Target, a GFA family protein from Sneathiella (possibly one domain of it): MSLSGSCHCGTVKFHLEALPNWLTACNCSICRRLGALWIHSEYQQITLECQPSDTLGYSFGPRNRAFHSCILCGCTTHWEGLTEETETRIAVNGLLLPSAVIEPLKIRRFDGAETCQYLDEA
Starting binder, a nanobody of 120 residues: DVQLVESGGGLVQPGGSLRLSCAASGDTSRIHRMGWYRQAPGKQRELVATIDYSGIIYYADSVKGRFTISRDNAKNTVYLQMNSLRPEDTAVYYCNARSWITPGTKPDYWGQGTLVTVSS

Predicted starting complex, target first:
């Protein structure tokens, strides 16, 4: 039985092989506005069921990441890394998983705005 | 099930220009990002430029302002216009196509490479 998430209208789906240990809440400028709870992975380990035209991509500033949302319902679905150091990285929005799956998970806060460290690592 | 054919490499003097092309064929419907990588003798392969389906573009710092990537969606072809070439741009240039994984697809496809030599 795979873990499956989808945007509200069902156009963009993703599948995970295993439950994540935690969800990440990043406080950087874009992430705090999106309100997403990220599950970080590598693009080879995530199955995305959609066409490239099903999402709207957004990138800004130094263009380190492209953020994607469903073109129909607007849900934030994932981001992917763009730089040489991050090009294999992807994160999916854990809020797209069933609520019963994600409610017991720990939420870790990540300081993406300044230190690039998890705040619970002091 | 995706094939990439590169062309446009050659010998050019410093300050010159070349235009690389990479045509994709086969089952191209799931390709969301295409780009160029290069590998100089004795060095690791490095990312040069990418362009995705939405038109989001990335350039490595070493080529920004000199190289322009573009895509012709009707021909499934990506281009790299290389201007103001320098000896350090000498490398084999590889085309890459990346698909979002669905059952039965590969994450990355690679071309055979095309040699660019910049020397006086």
């Amino acid at each position: 039985m795979s873990l499956s998430g989808s945007c509200h209208c069902g156009t963009v789906k993703f599948h995970l092989e295993a439950l994540p240990n935690w969800l990440t809440a990043c406080n950087c400028s874009i992430c705090r506005r999106l309100g997403a709870l990220w599950i970080h992975s590598e693009y080879q380990q995530i199955t995305l069921e959609c066409q490239p035209s099903d999402t709207l991509g957004y990138s800004f500033g130094p263009r380190n990441r492209a953020f994607h949302s469903c073109i129909l319902c607007g849900c934030t679905t994932h981001w992917e890394g763009l730089t040489e150091e991050t090009e294999t990285r992807i994160a999916v929005n854990g809020l797209l998983l069933p609520s019963a799956v994600i409610e017991p998970l720990k939420i870790r806060r990540f300081d993406g705005a300044e230190t690039c460290q998890y705040l619970d690592e002091a | 099930d995706v094939q990439l054919v590169e062309s446009g490499g050659g010998l050019v003097q410093p300050g010159g220009s070349l235009r690389l092309s990479c045509a994709a064929s086969g089952d191209t419907s799931r390709i969301h990002r295409m780009g160029w990588y290069r590998q100089a003798p004795g060095k690791q392969r490095e990312l040069v430029a990418t362009i995705d389906y939405s038109g989001i573009i990335y350039y490595a710092d070493s080529v920004k302002g000199r190289f322009t990537i573009s895509r012709d969606n009707a021909k499934n072809t990506v281009y790299l216009q290389m201007n103001s070439l320098r000896p350090e741009d000498t490398a084999v240039y590889y085309c890459n196509a990346r698909s979002w994984i669905t059952p039965g697809t590969k994450p990355d496809y690679w071309g055979q490479g095309t040699l660019v030599t910049v020397s006086s």

Residues are numbered sequentially along each chain as shown, not by an antibody scheme. The site on the target combines a strand edge around Thr47 and Leu48, the neighbouring loop at Cys50 and Gln51, the short helical stretches holding Tyr43, Gln44 and Pro52, and an acidic patch formed by Glu80, Glu84 and Glu87. In the starting design, CDR3 crosses the middle of this surface: Arg98 reaches Tyr43 and Glu87, Trp100 covers Leu48, Cys50 and Pro52, and Ile101 pairs with Leu48 through the backbone. CDR2 lies to one side, with Tyr53 on Pro52 and Tyr58 on Leu82 and Thr83.

Structures and outcomes alike are model predictions, and nothing here has been tested at the bench. Each variant is compared with the baseline, the best design so far, which changes only when a variant is predicted to improve on it.

### Variant 1: S54D + I101R + K106E

In the binder, Ser54 (CDR2) only grazes the target's Thr55 and Gly57. Ile101 (CDR3) packs on Gln44 and shares a backbone hydrogen bond with Leu48, while Lys106 has no steady contact. The predicted classification of the triple mutant is strongly affinity-reducing, and the baseline stands. The model finds no reliable placement for the altered complex, so there are no new contacts to read and no way to say which mutation is responsible.

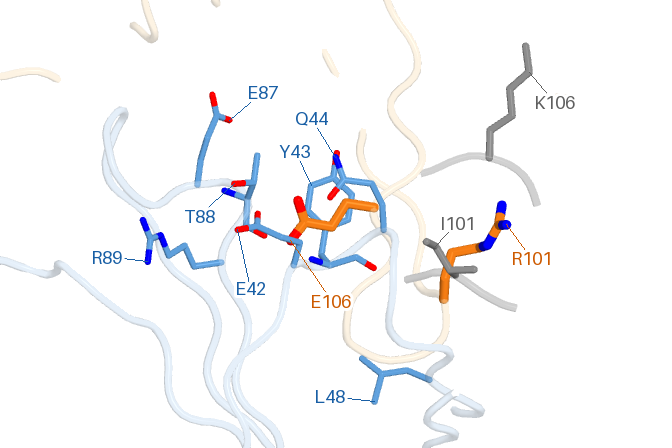
The I101R and K106E mutations laid onto the earlier design's pose, with the old side chains in gray, the new ones in orange and target residues including Tyr43, Gln44, Leu48 and Glu87 in blue. Dashes in these pictures mark polar contacts in a single prediction; the text goes by what most predictions agree on, which may be fewer bonds.

### Variant 2: Y58E + P103L + D108Q

Tyr58 (CDR2) packs on the target's Leu82 and Thr83, Pro103 (CDR3) lightly touches Thr47, and Asp108 (CDR3) hydrogen-bonds to Tyr43. For this variant, the interface with the target is predicted to bind much worse, so the baseline is unchanged. The pose is again unreliable. One plausible contributor is Y58E, which puts a charged acid where an aromatic ring had covered Leu82, but the three mutations cannot be separated.

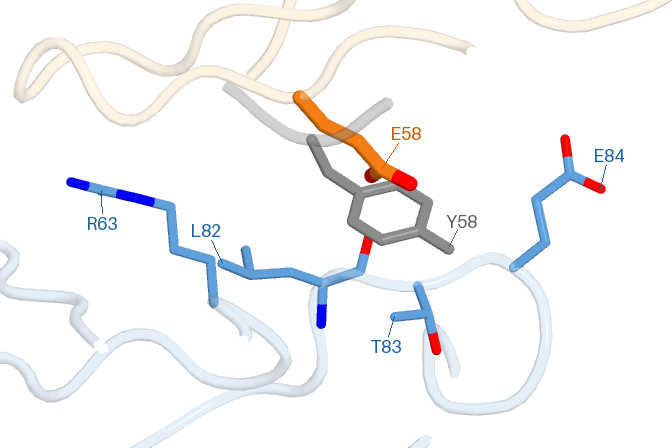
The Y58E mutation beside Arg63, Leu82, Thr83 and Glu84 of the target.

### Variant 3: R30F + S54F + W100Y

Arg30 (CDR1) skims Cys50, Gln51 and Pro52, and Ser54 grazes Thr55 and Gly57. Trp100, at the centre of CDR3, packs on Leu48, Cys50, Gln51, Pro52, His68 and His78. Predicted affinity for this variant goes down sharply, and the baseline is kept. With no dependable pose, the contacts do not explain the loss or assign it to any one of the three.

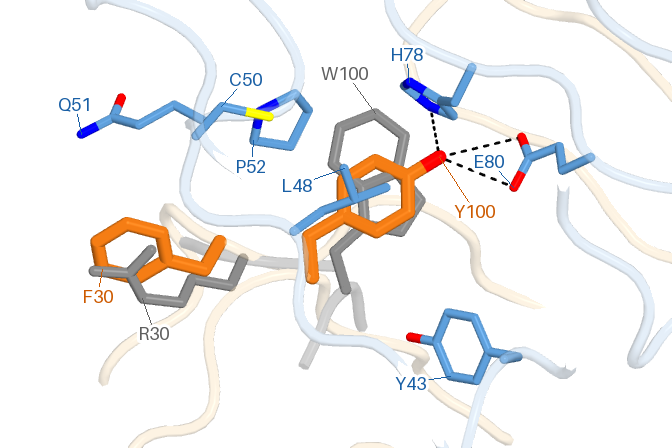
The W100Y and R30F mutations among target residues including Leu48, Cys50, Pro52, His78 and Glu80.

### Variant 4: R98P

Arg98 (CDR3) packs on and hydrogen-bonds to Tyr43, and it also forms a salt bridge with Glu87 and a hydrogen bond to that residue's backbone. Relative to the baseline, R98P probably binds much worse, according to the model, and is not carried forward. The binding pose is lost. Because this mutation stands alone, the effect belongs to it: proline has no charge to offer Glu87, which likely accounts for at least part of the drop.

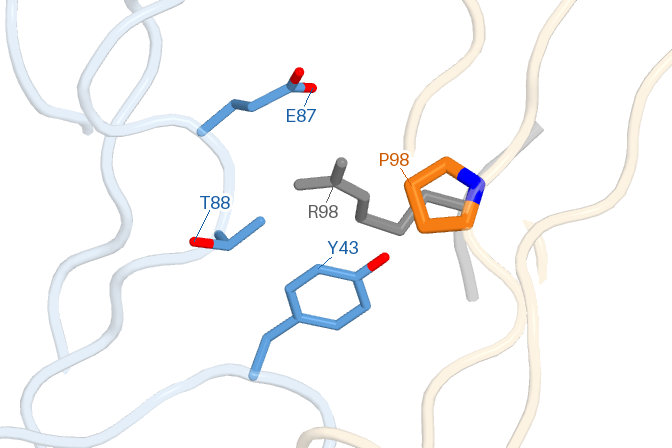
The R98P mutation laid onto the earlier design's pose, with Tyr43, Glu87 and Thr88 of the target.

### Variant 5: Y53N + S54Y + Y58N

Three CDR2 positions change together. Tyr53 packs on Pro52 and Ser53 of the target, Ser54 grazes Thr55 and Gly57, and Tyr58 packs on Leu82 and Thr83. Put simply, this variant is predicted to stick to the target far less tightly, and the baseline remains. No trustworthy pose emerges. Asparagine is smaller than tyrosine and not aromatic, so lost packing at 53 and 58 is a reasonable suspicion, though not an isolated one.

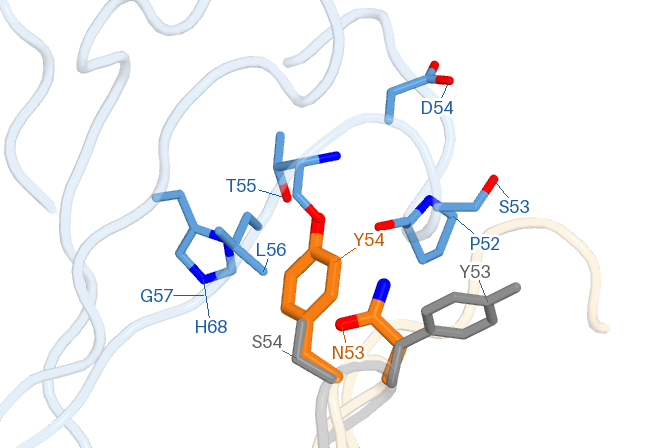
The S54Y and Y53N mutations laid onto the earlier design's pose, near target residues including Pro52, Ser53, Thr55 and Gly57.

### Variant 6: I101R

Ile101 packs on Gln44 and pairs with Leu48 through the backbone. The predicted classification of I101R is affinity-enhancing, and it becomes the new baseline. Arg101 keeps both contacts and adds a salt bridge with the target's Glu17, a side-chain hydrogen bond to the backbone of Gln44 and another hydrogen bond to Thr47. Trp100 gives up its packing on Pro52. The likely reason for the gain is that a long, charged side chain can satisfy polar groups that isoleucine cannot.

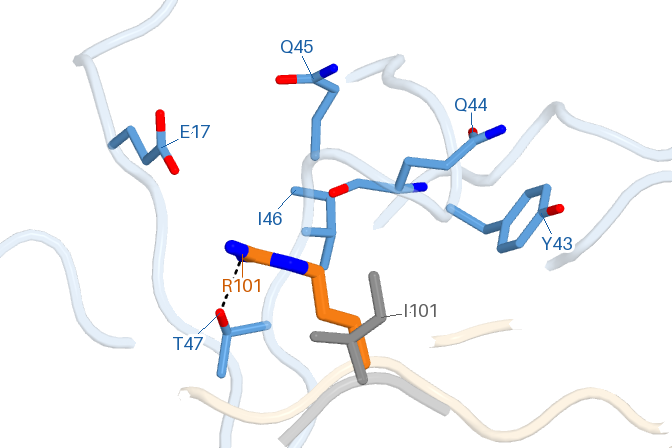
The I101R mutation with Glu17, Tyr43, Gln44, Gln45, Ile46 and Thr47 of the target.

### Variant 7: D108R

Asp108 hydrogen-bonds to Tyr43 and packs against it. For D108R, the interface with the target is predicted to bind worse, and the baseline with Arg101 stays. Arg108 forms a salt bridge with Glu87 but no longer holds Tyr43. Elsewhere, Ile56 gains packing on Ala66, and the binder's Glu46 no longer sits close to the like-charged Glu84. Since Arg98 already pairs with Glu87, a second positive charge there may not repay the loss of Tyr43.

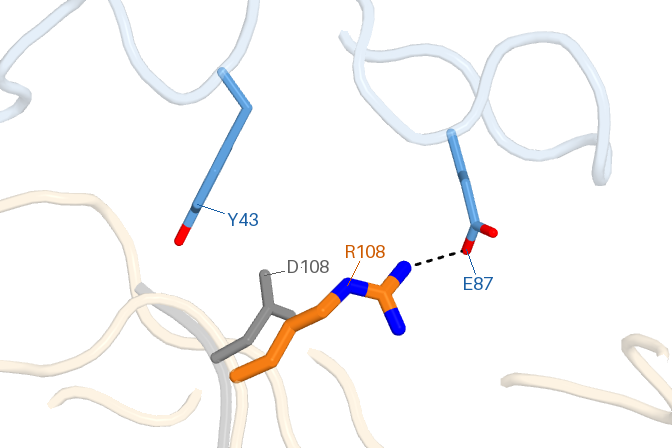
The D108R mutation beside Tyr43 and Glu87 of the target.

### Variant 8: I57W

Ile57 (CDR2) only brushes Arg63. Predicted affinity for I57W goes down, and the mutation is not kept. Trp57 packs on Arg63 and hydrogen-bonds to it through its own backbone, while Leu47 gains a backbone hydrogen bond to Glu84 and Ile56 gains packing on Ala66. Against this, Ile56 loses Ser59, and Trp100 loses both its packing on His68 and its hydrogen bond to Glu80. Those losses at the centre possibly outweigh the gains at the edge.

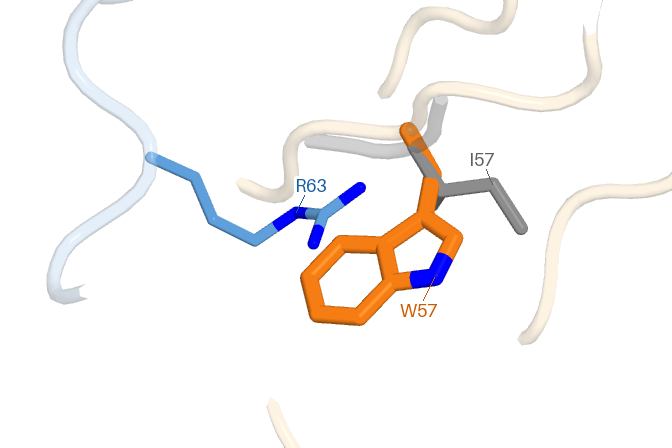
The I57W mutation beside Arg63 of the target.

### Variant 9: S54D + I57W + W100Y

Ser54 grazes Gly57, and Ile57 brushes Arg63. Trp100 packs on Leu48, Cys50, His68 and His78 and hydrogen-bonds to Glu80. Relative to the baseline, this variant probably binds better, in the model's estimate, and all three mutations are carried forward with Arg101. The side chain of Asp54 hydrogen-bonds to the backbone of Gly57. Trp57 packs on Arg63 and bonds to it through its backbone. Tyr100 keeps Leu48 and Cys50 and hydrogen-bonds to His78, but loses His68 and Glu80; Pro103 also loses Thr47. The added polar contacts may help, though nothing here divides the credit among the three.

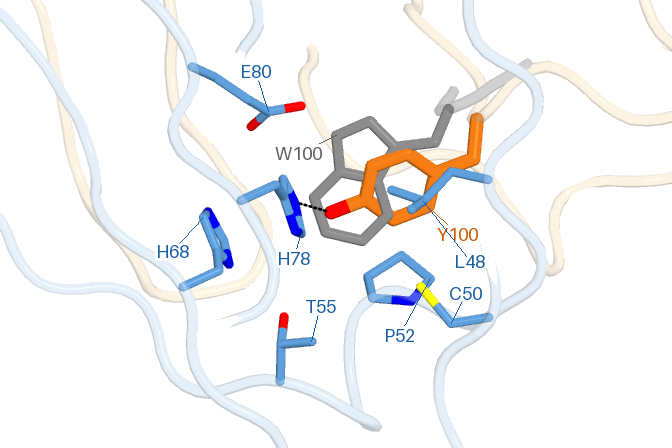
The W100Y mutation among target residues including Leu48, Cys50, His68, His78 and Glu80.

### Variant 10: R30S + Y100W + R101I

The side chain of Arg30 hydrogen-bonds to the backbone of Cys50. Tyr100 packs on Leu48 and Cys50 and bonds to His78. Arg101 reaches the Gln44 backbone, Ile46 and Thr47, besides pairing with Leu48. Put simply, this variant is predicted to stick to the target less tightly, so the baseline is unchanged. Trp100 spreads over a wider surface and regains a hydrogen bond to Glu80, but Ser30 merely grazes Gln51 and Pro52, and Ile101 keeps only the backbone pairing. The polar contacts lost with two arginines probably cost more than the larger ring returns.

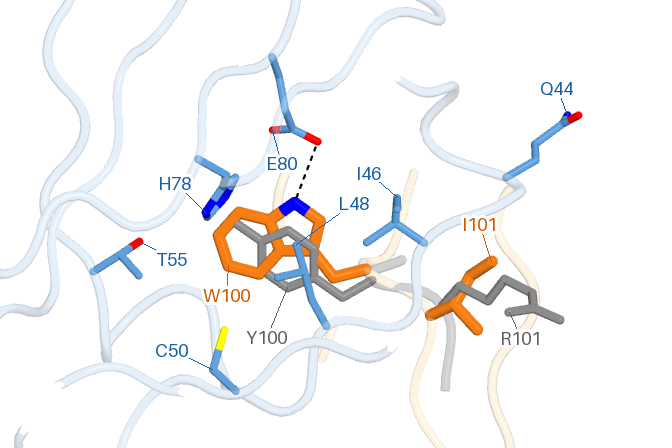
The Y100W and R101I mutations among target residues including Gln44, Ile46, Leu48, His78 and Glu80.

### Variant 11: P103L

Pro103 lightly touches Thr47. The predicted classification of P103L is affinity-neutral, and the baseline stays. Leu103 makes no steady contact at all. With so little at stake before the change, a negligible effect is unsurprising.

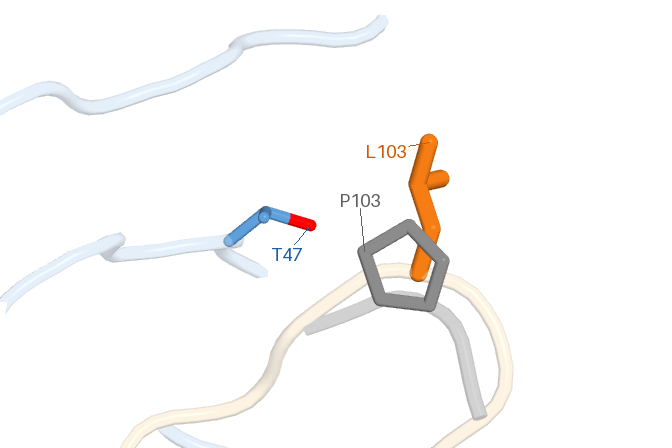
The P103L mutation beside Thr47 of the target.

### Variant 12: Y53L + Y58G + R98F

Tyr53 packs on Pro52 and Ser53, and Tyr58 on Leu82 and Thr83. Arg98 packs on Tyr43 and holds Glu87 by a salt bridge and a backbone-directed hydrogen bond. For this variant, the interface is predicted to bind much worse, and the baseline is retained. The model cannot settle the complex. Two aromatic rings and the charge facing Glu87 disappear together, which plausibly explains the collapse without ranking the causes.

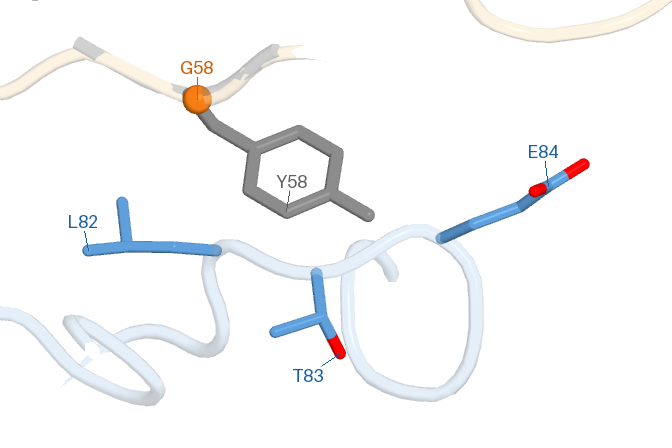
The Y58G mutation laid onto the earlier design's pose, with Leu82, Thr83 and Glu84 of the target.

### Variant 13: Y53I + Y100R + P107E

Tyr53 packs on Pro52 and Ser53, Tyr100 packs on Leu48 and Cys50 and bonds to His78, and Pro107 (CDR3) packs on Tyr43 and Gln44. Predicted affinity for this variant falls steeply, leaving the baseline in place. The pose is not credible enough to interpret. The loss of aromatic rings at 53 and 100 may contribute, but P107E is not tested separately.

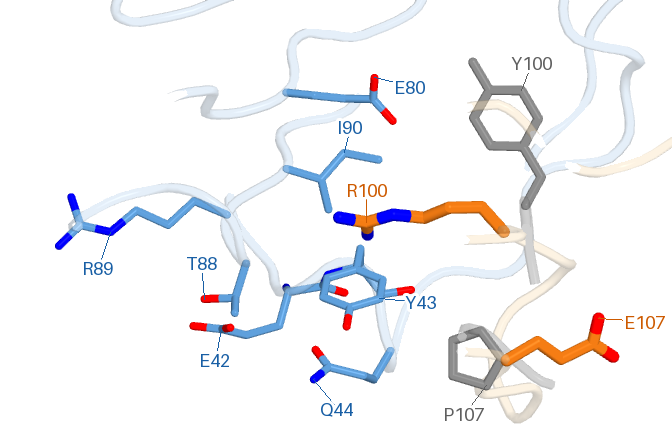
The Y100R and P107E mutations laid onto the earlier design's pose, near target residues including Tyr43, Gln44 and Glu80.

### Variant 14: D108E

Asp108 hydrogen-bonds to Tyr43 and packs on it. Relative to the baseline, D108E probably binds about the same, by prediction, and is not adopted. Glu108 keeps the hydrogen bond but not the packing, while Leu47 gains a backbone hydrogen bond to Glu84 and Tyr100 gains packing on Glu80. Retaining the acid, one carbon longer, likely preserves the main interaction.

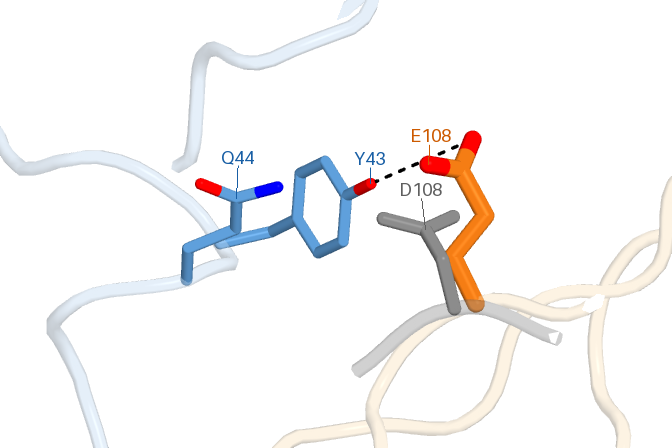
The D108E mutation beside Tyr43 and Gln44 of the target.

### Variant 15: S29L + H32D + R98L

Ser29 (CDR1) grazes Gln51 and Pro52, His32 (CDR1) packs on Pro52 and hydrogen-bonds to Glu80, and Arg98 holds Tyr43 and Glu87. Put simply, this variant is predicted to stick to the target far less tightly, and the baseline survives. No usable pose results. A likely problem is charge: Asp32 would bring a negative group towards Glu80, and Leu98 offers nothing to Glu87.

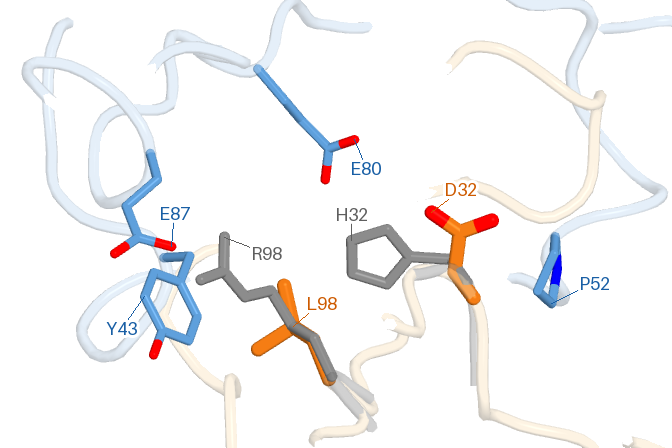
The H32D and R98L mutations laid onto the earlier design's pose, with Tyr43, Pro52, Glu80 and Glu87 of the target.

### Variant 16: D52L + T105G + D108R

Asp52 (CDR2) sits close to Glu80, a residue of like charge. Thr105 (CDR3) has no steady contact, and Asp108 bonds to and packs on Tyr43. The predicted classification of this variant is affinity-enhancing, and it replaces the baseline. Leu52 packs on Glu80 and Leu82, and Gly105 still touches nothing. Arg108 now keeps Tyr43 while also forming a salt bridge with Glu87. Arg98 loses its own salt bridge with Glu87, and Arg101 its backbone pairing with Leu48; Leu47 gains a backbone hydrogen bond to Glu84, and Tyr100 packing on Gln51. Removing the Asp52–Glu80 charge clash is a plausible part of the gain, which the three mutations share.

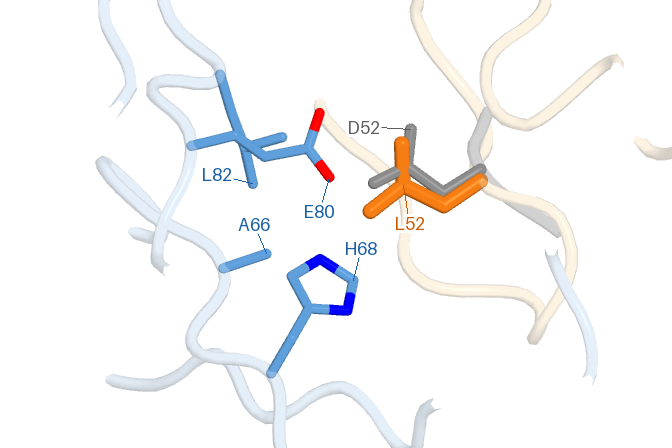
The D52L mutation with Ala66, His68, Glu80 and Leu82 of the target.

### The resulting design

Variant 16 is the overall best, predicted to bind far better than the starting design. It carries D52L, S54D, I57W, W100Y, I101R, T105G and D108R.

Final binder: DVQLVESGGGLVQPGGSLRLSCAASGDTSRIHRMGWYRQAPGKQRELVATILYDGIWYYADSVKGRFTISRDNAKNTVYLQMNSLRPEDTAVYYCNARSYRTPGGKPRYWGQGTLVTVSS

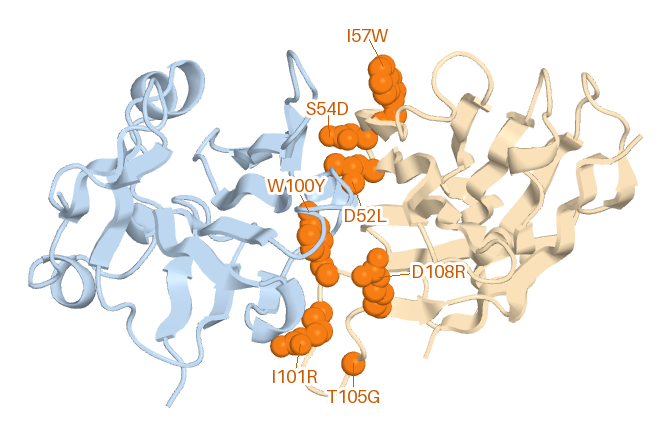
The whole final complex, with the target in pale blue, the binder in pale orange and the side chains that differ from the start as orange spheres.

### What this target wants from a binder

The predictions favor positive charge towards the acidic patch. Arg98 is the clearest case: proline alone ruins the predicted complex, and phenylalanine and leucine appear only in variants that fail badly. Arg108 looks useful when it holds Tyr43 as well as Glu87, as in the final design; without Tyr43, it is predicted to hurt. Acids facing Glu80 are best avoided, as D52L and H32D both suggest, though neither is tested alone.

At position 101, arginine is favored over isoleucine. Its contacts with Gln44 persist in the final design, whereas the salt bridge with Glu17 does not. Arg30 is also worth keeping, since both replacements occur in weaker variants.

Aromatic side chains suit positions 53, 58 and 100. Every replacement of Tyr53 or Tyr58 falls in a variant that fails badly, always in company. Position 100 accepts tryptophan or tyrosine, depending on its neighbours, while arginine appears only in a failed combination.

Asp54 can reach the Gly57 backbone and Trp57 can cover Arg63, but their value seems to depend on context: I57W alone is predicted to weaken binding, and S54D appears in both a failed and an improved combination. Positions that barely touch the target, such as 103, offer little to gain.